# Side-chain swaps in an antibody against a DUF6504 protein

The starting design is an antibody Fv that sits across the strands of its target, a DUF6504 domain-containing protein from the Microgenomates group. All structures and binding changes here come from a computational model that assesses predicted interfaces, and none is measured.

Target sequence: MYEEINERVTVVAVFKNGHALPYLFNWRGRKYRVEEVNLEHEERRGDELLFCYSISAGGNAYELSFNNRHLVWTLERVWQ

Starting design: VH: EVQLVESGGGLIQPGGSLRLSCAASGLTVGSYGMSWVRQAPGKGLEWVSVILLGGLISYADSVKGRFTISRDNSKNTLYLQMNSLRAEDTAVYYCARPAQERESWGQGTLVTVSS VL: DIQMTQSPSSLSASVGDRVTITCQASQDDYALLNWYQQKPGKAPKLLIYDASIATTGVPSRFSGSGSGTDFTFTISSLQPEDIATYYCQQEKLFSITFGQGTRLEIK

Modelled complex:
Amino acid sequence: MYEEINERVTVVAVFKNGHALPYLFNWRGRKYRVEEVNLEHEERRGDELLFCYSISAGGNAYELSFNNRHLVWTLERVWQ
Amino acid sequence: EVQLVESGGGLIQPGGSLRLSCAASGLTVGSYGMSWVRQAPGKGLEWVSVILLGGLISYADSVKGRFTISRDNSKNTLYLQMNSLRAEDTAVYYCARPAQERESWGQGTLVTVSS
Amino acid sequence: DIQMTQSPSSLSASVGDRVTITCQASQDDYALLNWYQQKPGKAPKLLIYDASIATTGVPSRFSGSGSGTDFTFTISSLQPEDIATYYCQQEKLFSITFGQGTRLEIK
């Protein structure tokens, strides 16, 4: 069972060789350390490209997206 | 049941080399960040090295240039190559998979550097 | 490398006492402040992460609080099995630092 969240989050990420990997995100005042990246994929929404990450943190699964045009991260959904 | 088992410790003279191994079961080493932490006899914990999810590596200043962390995904094993060993490197070395829930540690392997 | 300061270095208390350990760490809005317990002869165990969140299975008598540079770890009613050394730890992307530890003993 998942829940749609669609909230902006603050992310510490590493950018290397044109590739971003999230390390930690802050959501509603709590810090989630990314423990595993299970899947990466790209999505197009109009003229924007999103980099999407299915990740594990604290025993749960999350989906983050990064919009490289606006340099923003979004928590899209949570599985609990 | 994640299990981390360190090996490769022992007695070595200053200037020598050892390679520590951390064999994992119940988790895939290549899928997680992994670290080495040491504890000198009667002393506190000291972080040594980390290899992050994307393969990015960091070392404590005290070991930089002498120690190398690596992993072999086909053997599900994390390594710490220790060169130019010094008496102050004497410690129990733990491998760990850091996590906010169900963090895993090995039981440690003793390295003694003595002339 | 700046070592985090824990107080006290050692502590003796009776069963049932409230125990407080403090930790001064560098200011970093993107770091995690964690608390570990290490019993003699054993590997460390994470009890509290992100200053105040107990990992699953940690008894409710253990708690943490604080923000910025000043952090507190509390055992609300000390039990005999709580004999251990306790460490605070600050986790950043490329930098992990432990406090020097607090040895807790039962009177």

Binder residues carry H: for the heavy chain or L: for the light chain, and target residues have no prefix. Numbering is sequential along each chain.

The heavy chain covers an acidic stretch: H:Y32 hydrogen-bonds to E36, H:L53 lies over V34, E35 and E36, and CDR-H3 runs along K31, R33 and E35. The light chain meets the basic residues, with salt bridges from L:D50 to K31 and from L:E91 to R33. Nearby, L:Y30, L:L32 and L:L93 cover a largely nonpolar surface that includes V12, V14, Y23 and L24.

Each mutant is made from, and compared with, the working design, meaning the best so far.

## H:Q100V

The H:Q100V mutant ranks worse. In CDR-H3, the glutamine hydrogen-bonds to the backbone of K31. Valine keeps the main-chain bond to E35 and rests against G58, but has no polar group to offer K31. That loss may contribute, although some light-chain contacts also disappear.

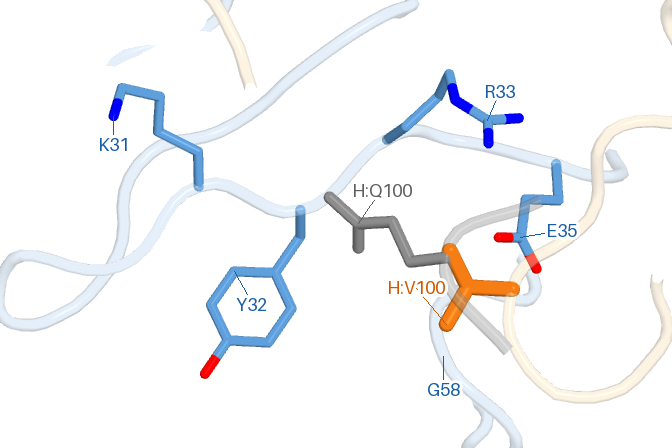
H:Q100V with the old side chain in gray, the new one in orange, and target residues including K31, E35 and G58 in blue. The close-ups each come from a single predicted structure, whose polar contacts are dashed; a bond that most other predictions lack is treated as absent in the text.

## L:L93Q

The L:L93Q swap is predicted to be very harmful. This CDR-L3 leucine lies against V14 and Y23, and with glutamine the model finds no reliable placement for the antibody. A polar amide probably suits this greasy patch poorly.

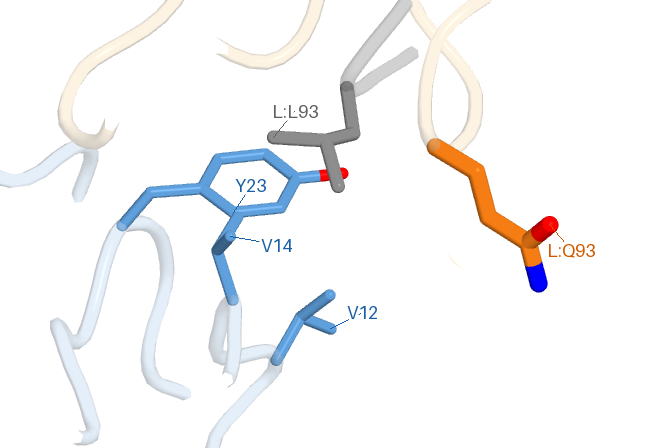
L:L93Q beside target V12, V14 and Y23.

## H:A99W/L:K92W

With H:A99W/L:K92W, the design ranks far lower. Beforehand, H:A99 sits against E35 and L:K92 only grazes Y23; afterward, the binding mode is uncertain. Crowding by the large indole rings is plausible, but neither swap can be blamed separately.

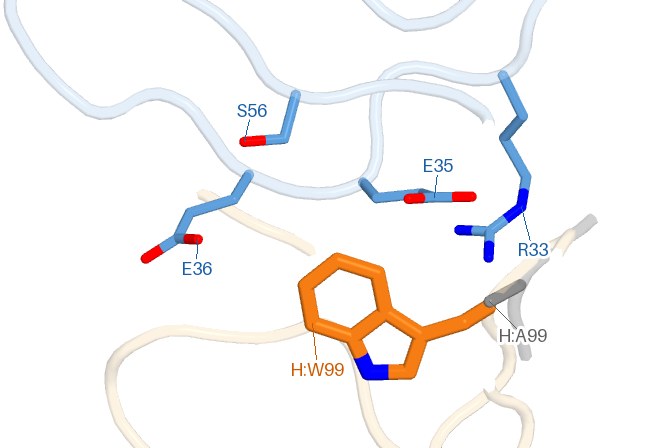
H:A99W with target R33, E35, E36 and S56.

## H:A99S/L:D50Y

H:A99S/L:D50Y is expected to be a weaker binder. The serine adds a hydrogen bond to E35. In CDR-L2, tyrosine leans on R30 and Y32 but gives up the aspartate's salt bridge to K31 and its hydrogen bond to that residue's backbone. The new contacts may not repay the loss of a carboxylate beside a basic strand.

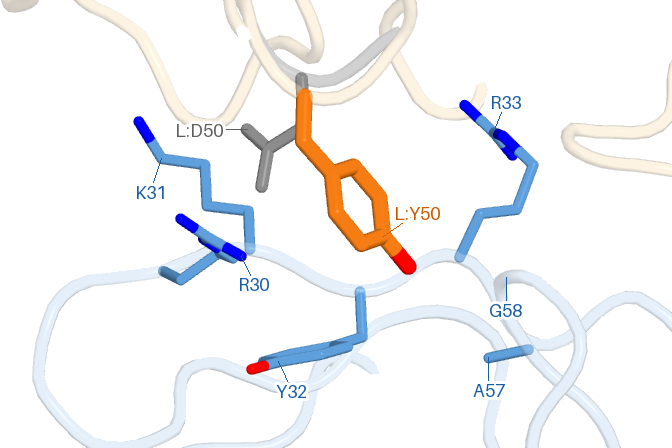
L:D50Y near target R30, K31 and Y32, with the old binder laid onto the new pose.

## L:D29Y/L:D50W

The pair L:D29Y/L:D50W ranks far worse. Tyrosine in CDR-L1 preserves the main-chain bond to K31. L:W50 abandons K31 to spread over Y32, R33, E35, A57 and G58, while H:L53 loses its hold on V34 and E35. The bulky ring may disturb the heavy chain's fit as well as removing a useful charge.

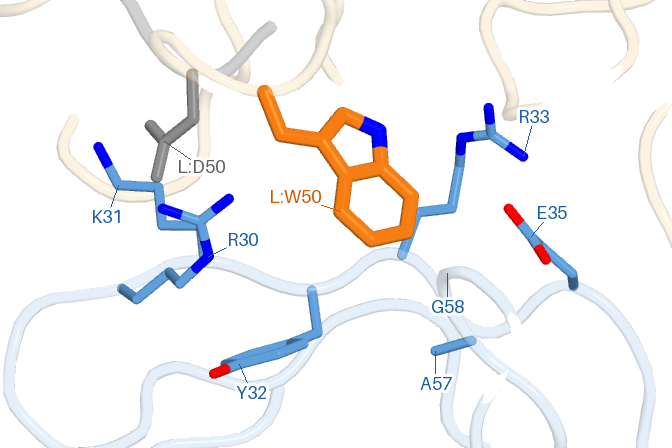
L:D50W among target K31, Y32, R33, E35 and G58.

## L:I53V

L:I53V ranks better and becomes the working design. Valine, one carbon smaller, rests on R30 from CDR-L2 just as isoleucine does, and framework residue L:Y49 loses its hydrogen bond to R30. These contacts do not explain the gain.

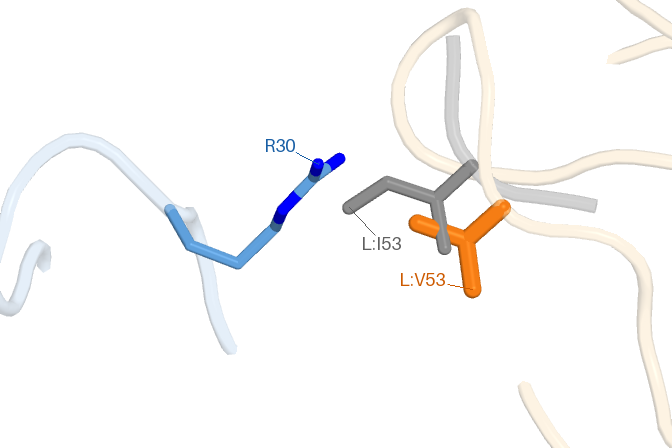
L:I53V next to target R30.

## L:L32S/L:L93Y

A much weaker binder is expected from L:L32S/L:L93Y. The original L:L32 touches L24 and K31, and L:L93 touches V14 and Y23. The mutant cannot be placed with confidence. Serine removes nonpolar surface and tyrosine demands more room, so either could spoil the fit.

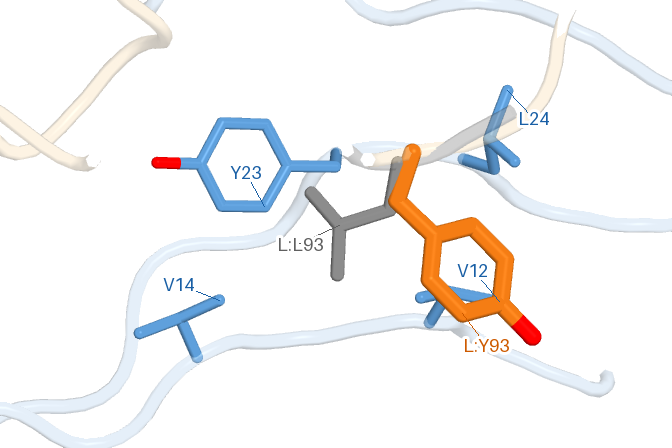
L:L93Y with target V12, V14, Y23 and L24.

## L:D29L/L:L93K

The L:D29L/L:L93K mutant ranks far lower. L:D29 only brushes K31 in the working design, whereas lysine brings a charge to the leucine's site on V14 and Y23. No dependable complex emerges. The result with L:L93Q makes lysine the likelier cause, though this pair cannot establish that.

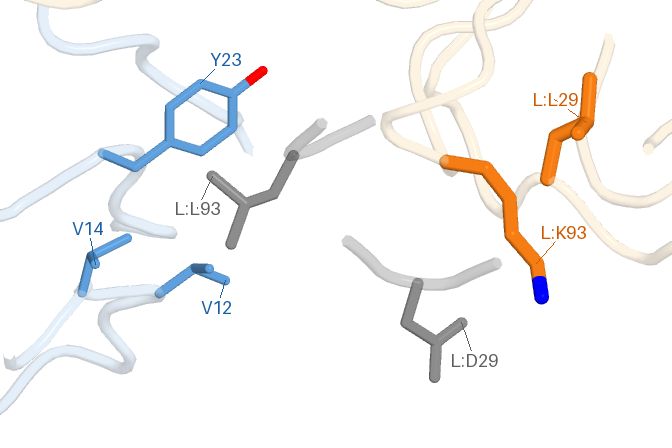
L:D29L/L:L93K laid onto the earlier design's pose, with target V12, V14 and Y23.

## H:P98E/L:Y30W

H:P98E/L:Y30W is predicted to be harmless, ranking about level, and is not carried forward. Glutamate replaces the proline's main-chain bond to R33 with a salt bridge. Tryptophan keeps the tyrosine's contacts with T10 and V12 and extends to L24, F25 and N26. Meanwhile L:L32 leaves L24 and L:L93 leaves V14, so gains and losses may cancel.

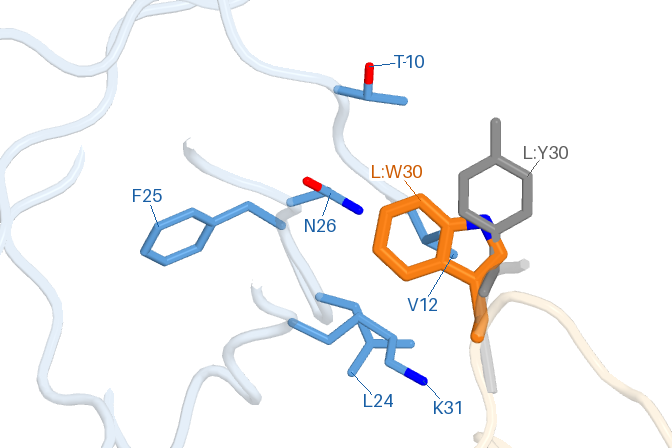
L:Y30W beside target T10, V12, L24, F25 and N26.

## H:Y32W/H:L53M

The ranking hardly moves with H:Y32W/H:L53M, and the working design stands. Tryptophan in CDR-H1 lies against E35 and E36 without the tyrosine's hydrogen bond. Methionine in CDR-H2 keeps V34 and E36, trades E35 for Y23 and V37, and makes a backbone hydrogen bond to Y23. This region appears to tolerate different shapes.

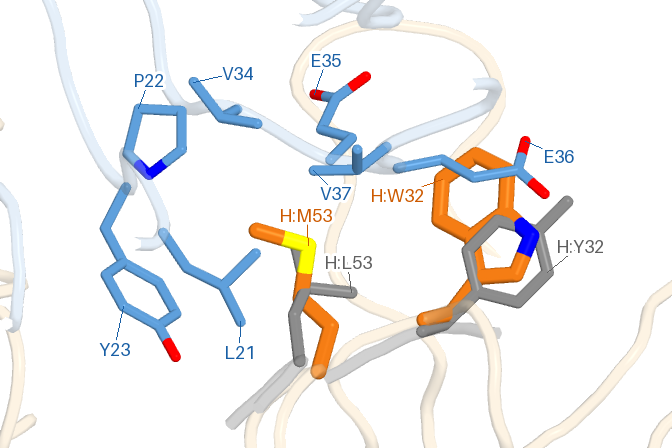
H:Y32W/H:L53M with target Y23, V34, E35, E36 and V37.

## H:Q100H

On its own, H:Q100H is predicted to be very harmful. In the current working design the glutamine shows only its main-chain bond to E35, which histidine retains. Elsewhere L:Y30 slips off T10, which hardly accounts for so large a drop. Since valine also ranks lower, the site may need a slender, flexible polar side chain.

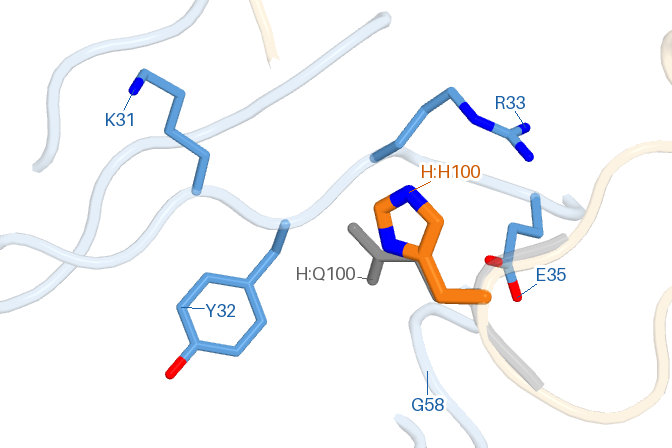
H:Q100H near target K31, R33 and E35.

## H:P98R/L:L93S

H:P98R/L:L93S ranks far worse. The proline's backbone bonds to R33 and the leucine covers V14 and Y23, but the mutant yields no trustworthy arrangement to compare. Arginine could repel R33, and serine would leave the nonpolar patch poorly covered. Either or both may be responsible.

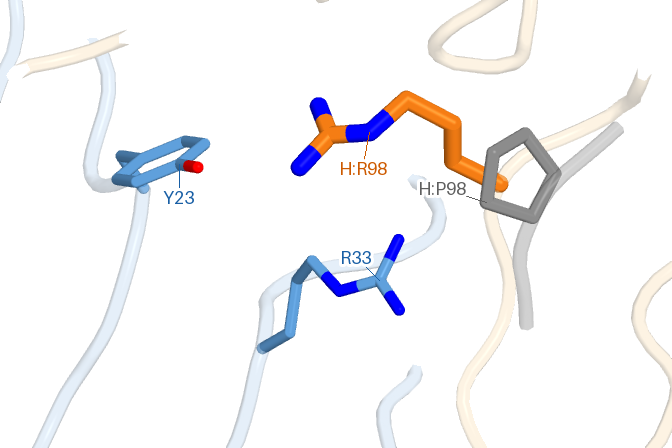
H:P98R with target Y23 and R33.

## H:Y32H/L:I96W

The H:Y32H/L:I96W mutant is expected to be a stronger binder, and both swaps join L:I53V in the working design. Histidine gives up the hydrogen bond to E36 and only skims E35 and E36. In CDR-L3, tryptophan just reaches R33, where isoleucine has no steady target contact. H:S31 now meets E36 and H:L52 meets Y23, while H:L56 leaves K16. The benefit may come from this resettling, and neither swap can take sole credit.

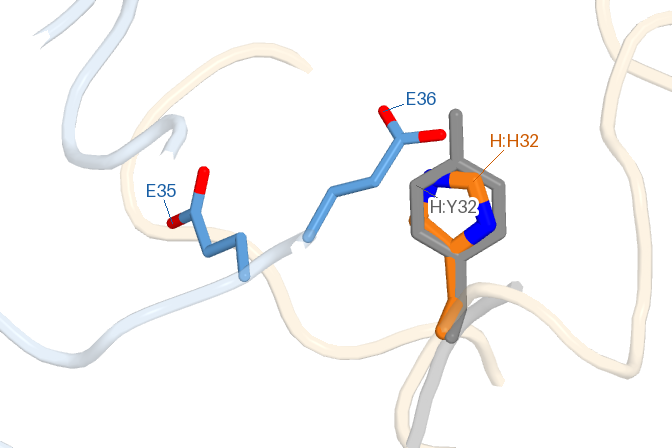
H:Y32H beside target E35 and E36.

## H:L52F/L:Y30K

Together, H:L52F/L:Y30K are predicted to be harmful. Phenylalanine touches Y23 as the leucine does. Lysine, however, loses the tyrosine's packing on T10 and V12 and merely grazes the like-charged K31, while neighboring L:A31 loses its backbone bond to K31. The missing aromatic ring is a plausible cause.

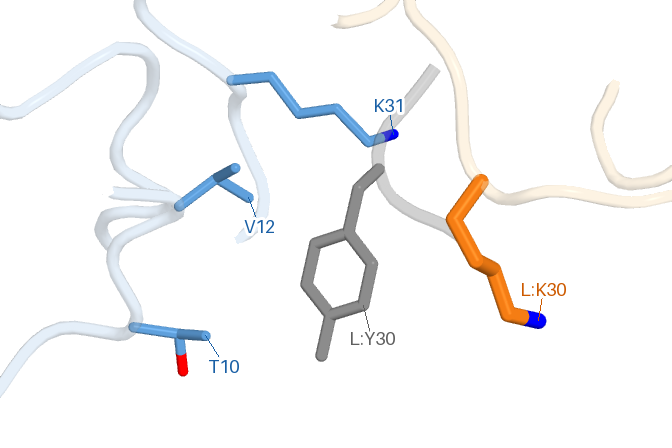
L:Y30K with target T10, V12 and K31.

## L:Y30I/L:D50G

The design carrying L:Y30I/L:D50G ranks much lower. Isoleucine fails to keep the contacts with T10 and V12, and glycine loses all of the aspartate's interactions with K31. The drop probably reflects the loss of the ring, the carboxylate or both, in keeping with earlier mutants at these positions.

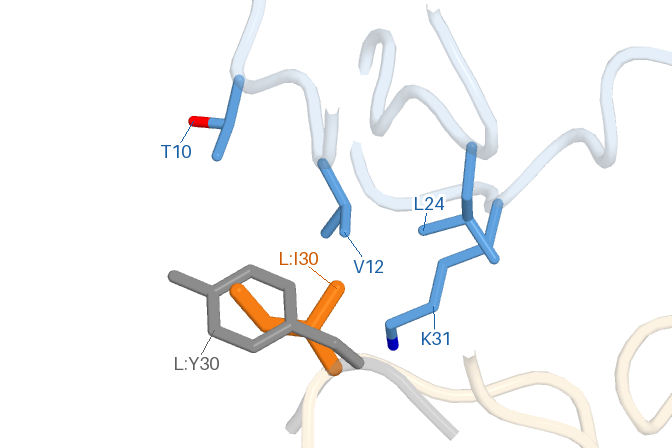
L:Y30I near target T10, V12, L24 and K31.

## L:L33F/L:S95T

L:L33F/L:S95T is predicted to be helpful and enters the working design. Neither position, in CDR-L1 and CDR-L3 respectively, makes steady contact with the target before or after. H:Q100 regains its bond to the K31 backbone and L:D29 its main-chain bond to K31, while L:Y30 leaves T10 and L:D50 loses its salt bridge with K31. The swaps presumably act indirectly, perhaps by adjusting how the loops sit.

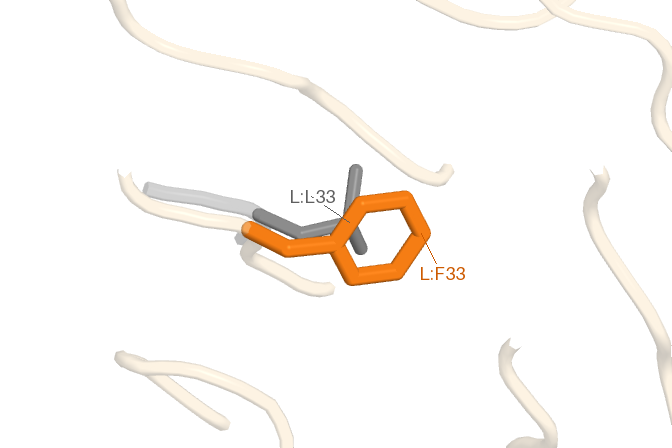
L:L33F, with no target residue close enough to be drawn.

## H:Y32H/L:L33F/L:I53V/L:S95T/L:I96W

The best design overall combines these retained swaps. It ranks far higher than the starting design, and its interface is predicted with confidence.

Final design: VH: EVQLVESGGGLIQPGGSLRLSCAASGLTVGSHGMSWVRQAPGKGLEWVSVILLGGLISYADSVKGRFTISRDNSKNTLYLQMNSLRAEDTAVYYCARPAQERESWGQGTLVTVSS VL: DIQMTQSPSSLSASVGDRVTITCQASQDDYALFNWYQQKPGKAPKLLIYDASVATTGVPSRFSGSGSGTDFTFTISSLQPEDIATYYCQQEKLFTWTFGQGTRLEIK

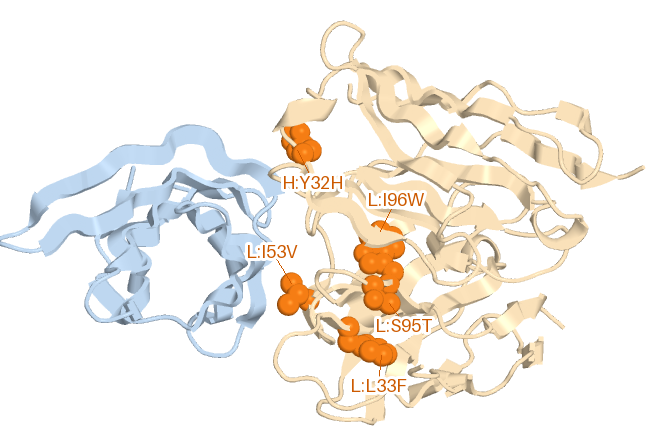
The whole final complex, with the target in pale blue, the binder in pale orange and the side chains that differ from the start as orange spheres.

## What this target wants from a binder

Along the strand from R30 to R33, the predictions favor acidic partners and hydrogen bonds to the target backbone. In the final design L:D50 pairs with R30 and bonds to the K31 backbone, L:E91 pairs with R33, and H:Q100 bonds to the backbones of K31 and R33. Every mutant that replaces L:D50 or H:Q100 ranks lower, though L:D50 is never changed alone and L:E91 is untested.

On the nonpolar surface, they favor leucine at L:93 against Y23 and an aromatic ring at L:30 over V12, with L:L32 on L24 alongside. Around V34 to E36 there appears to be more freedom: the best design uses H:H32 and H:L53, but tryptophan and methionine together are tolerated in an earlier one.

The predictions argue against polar or charged residues at L:93, valine or histidine at H:100 and, less certainly, large rings at L:50 or paired tryptophans at H:99 and L:92. Added contacts alone do not ensure a higher rank. The predicted gains come from keeping the central contact residues while changing positions beside or behind them.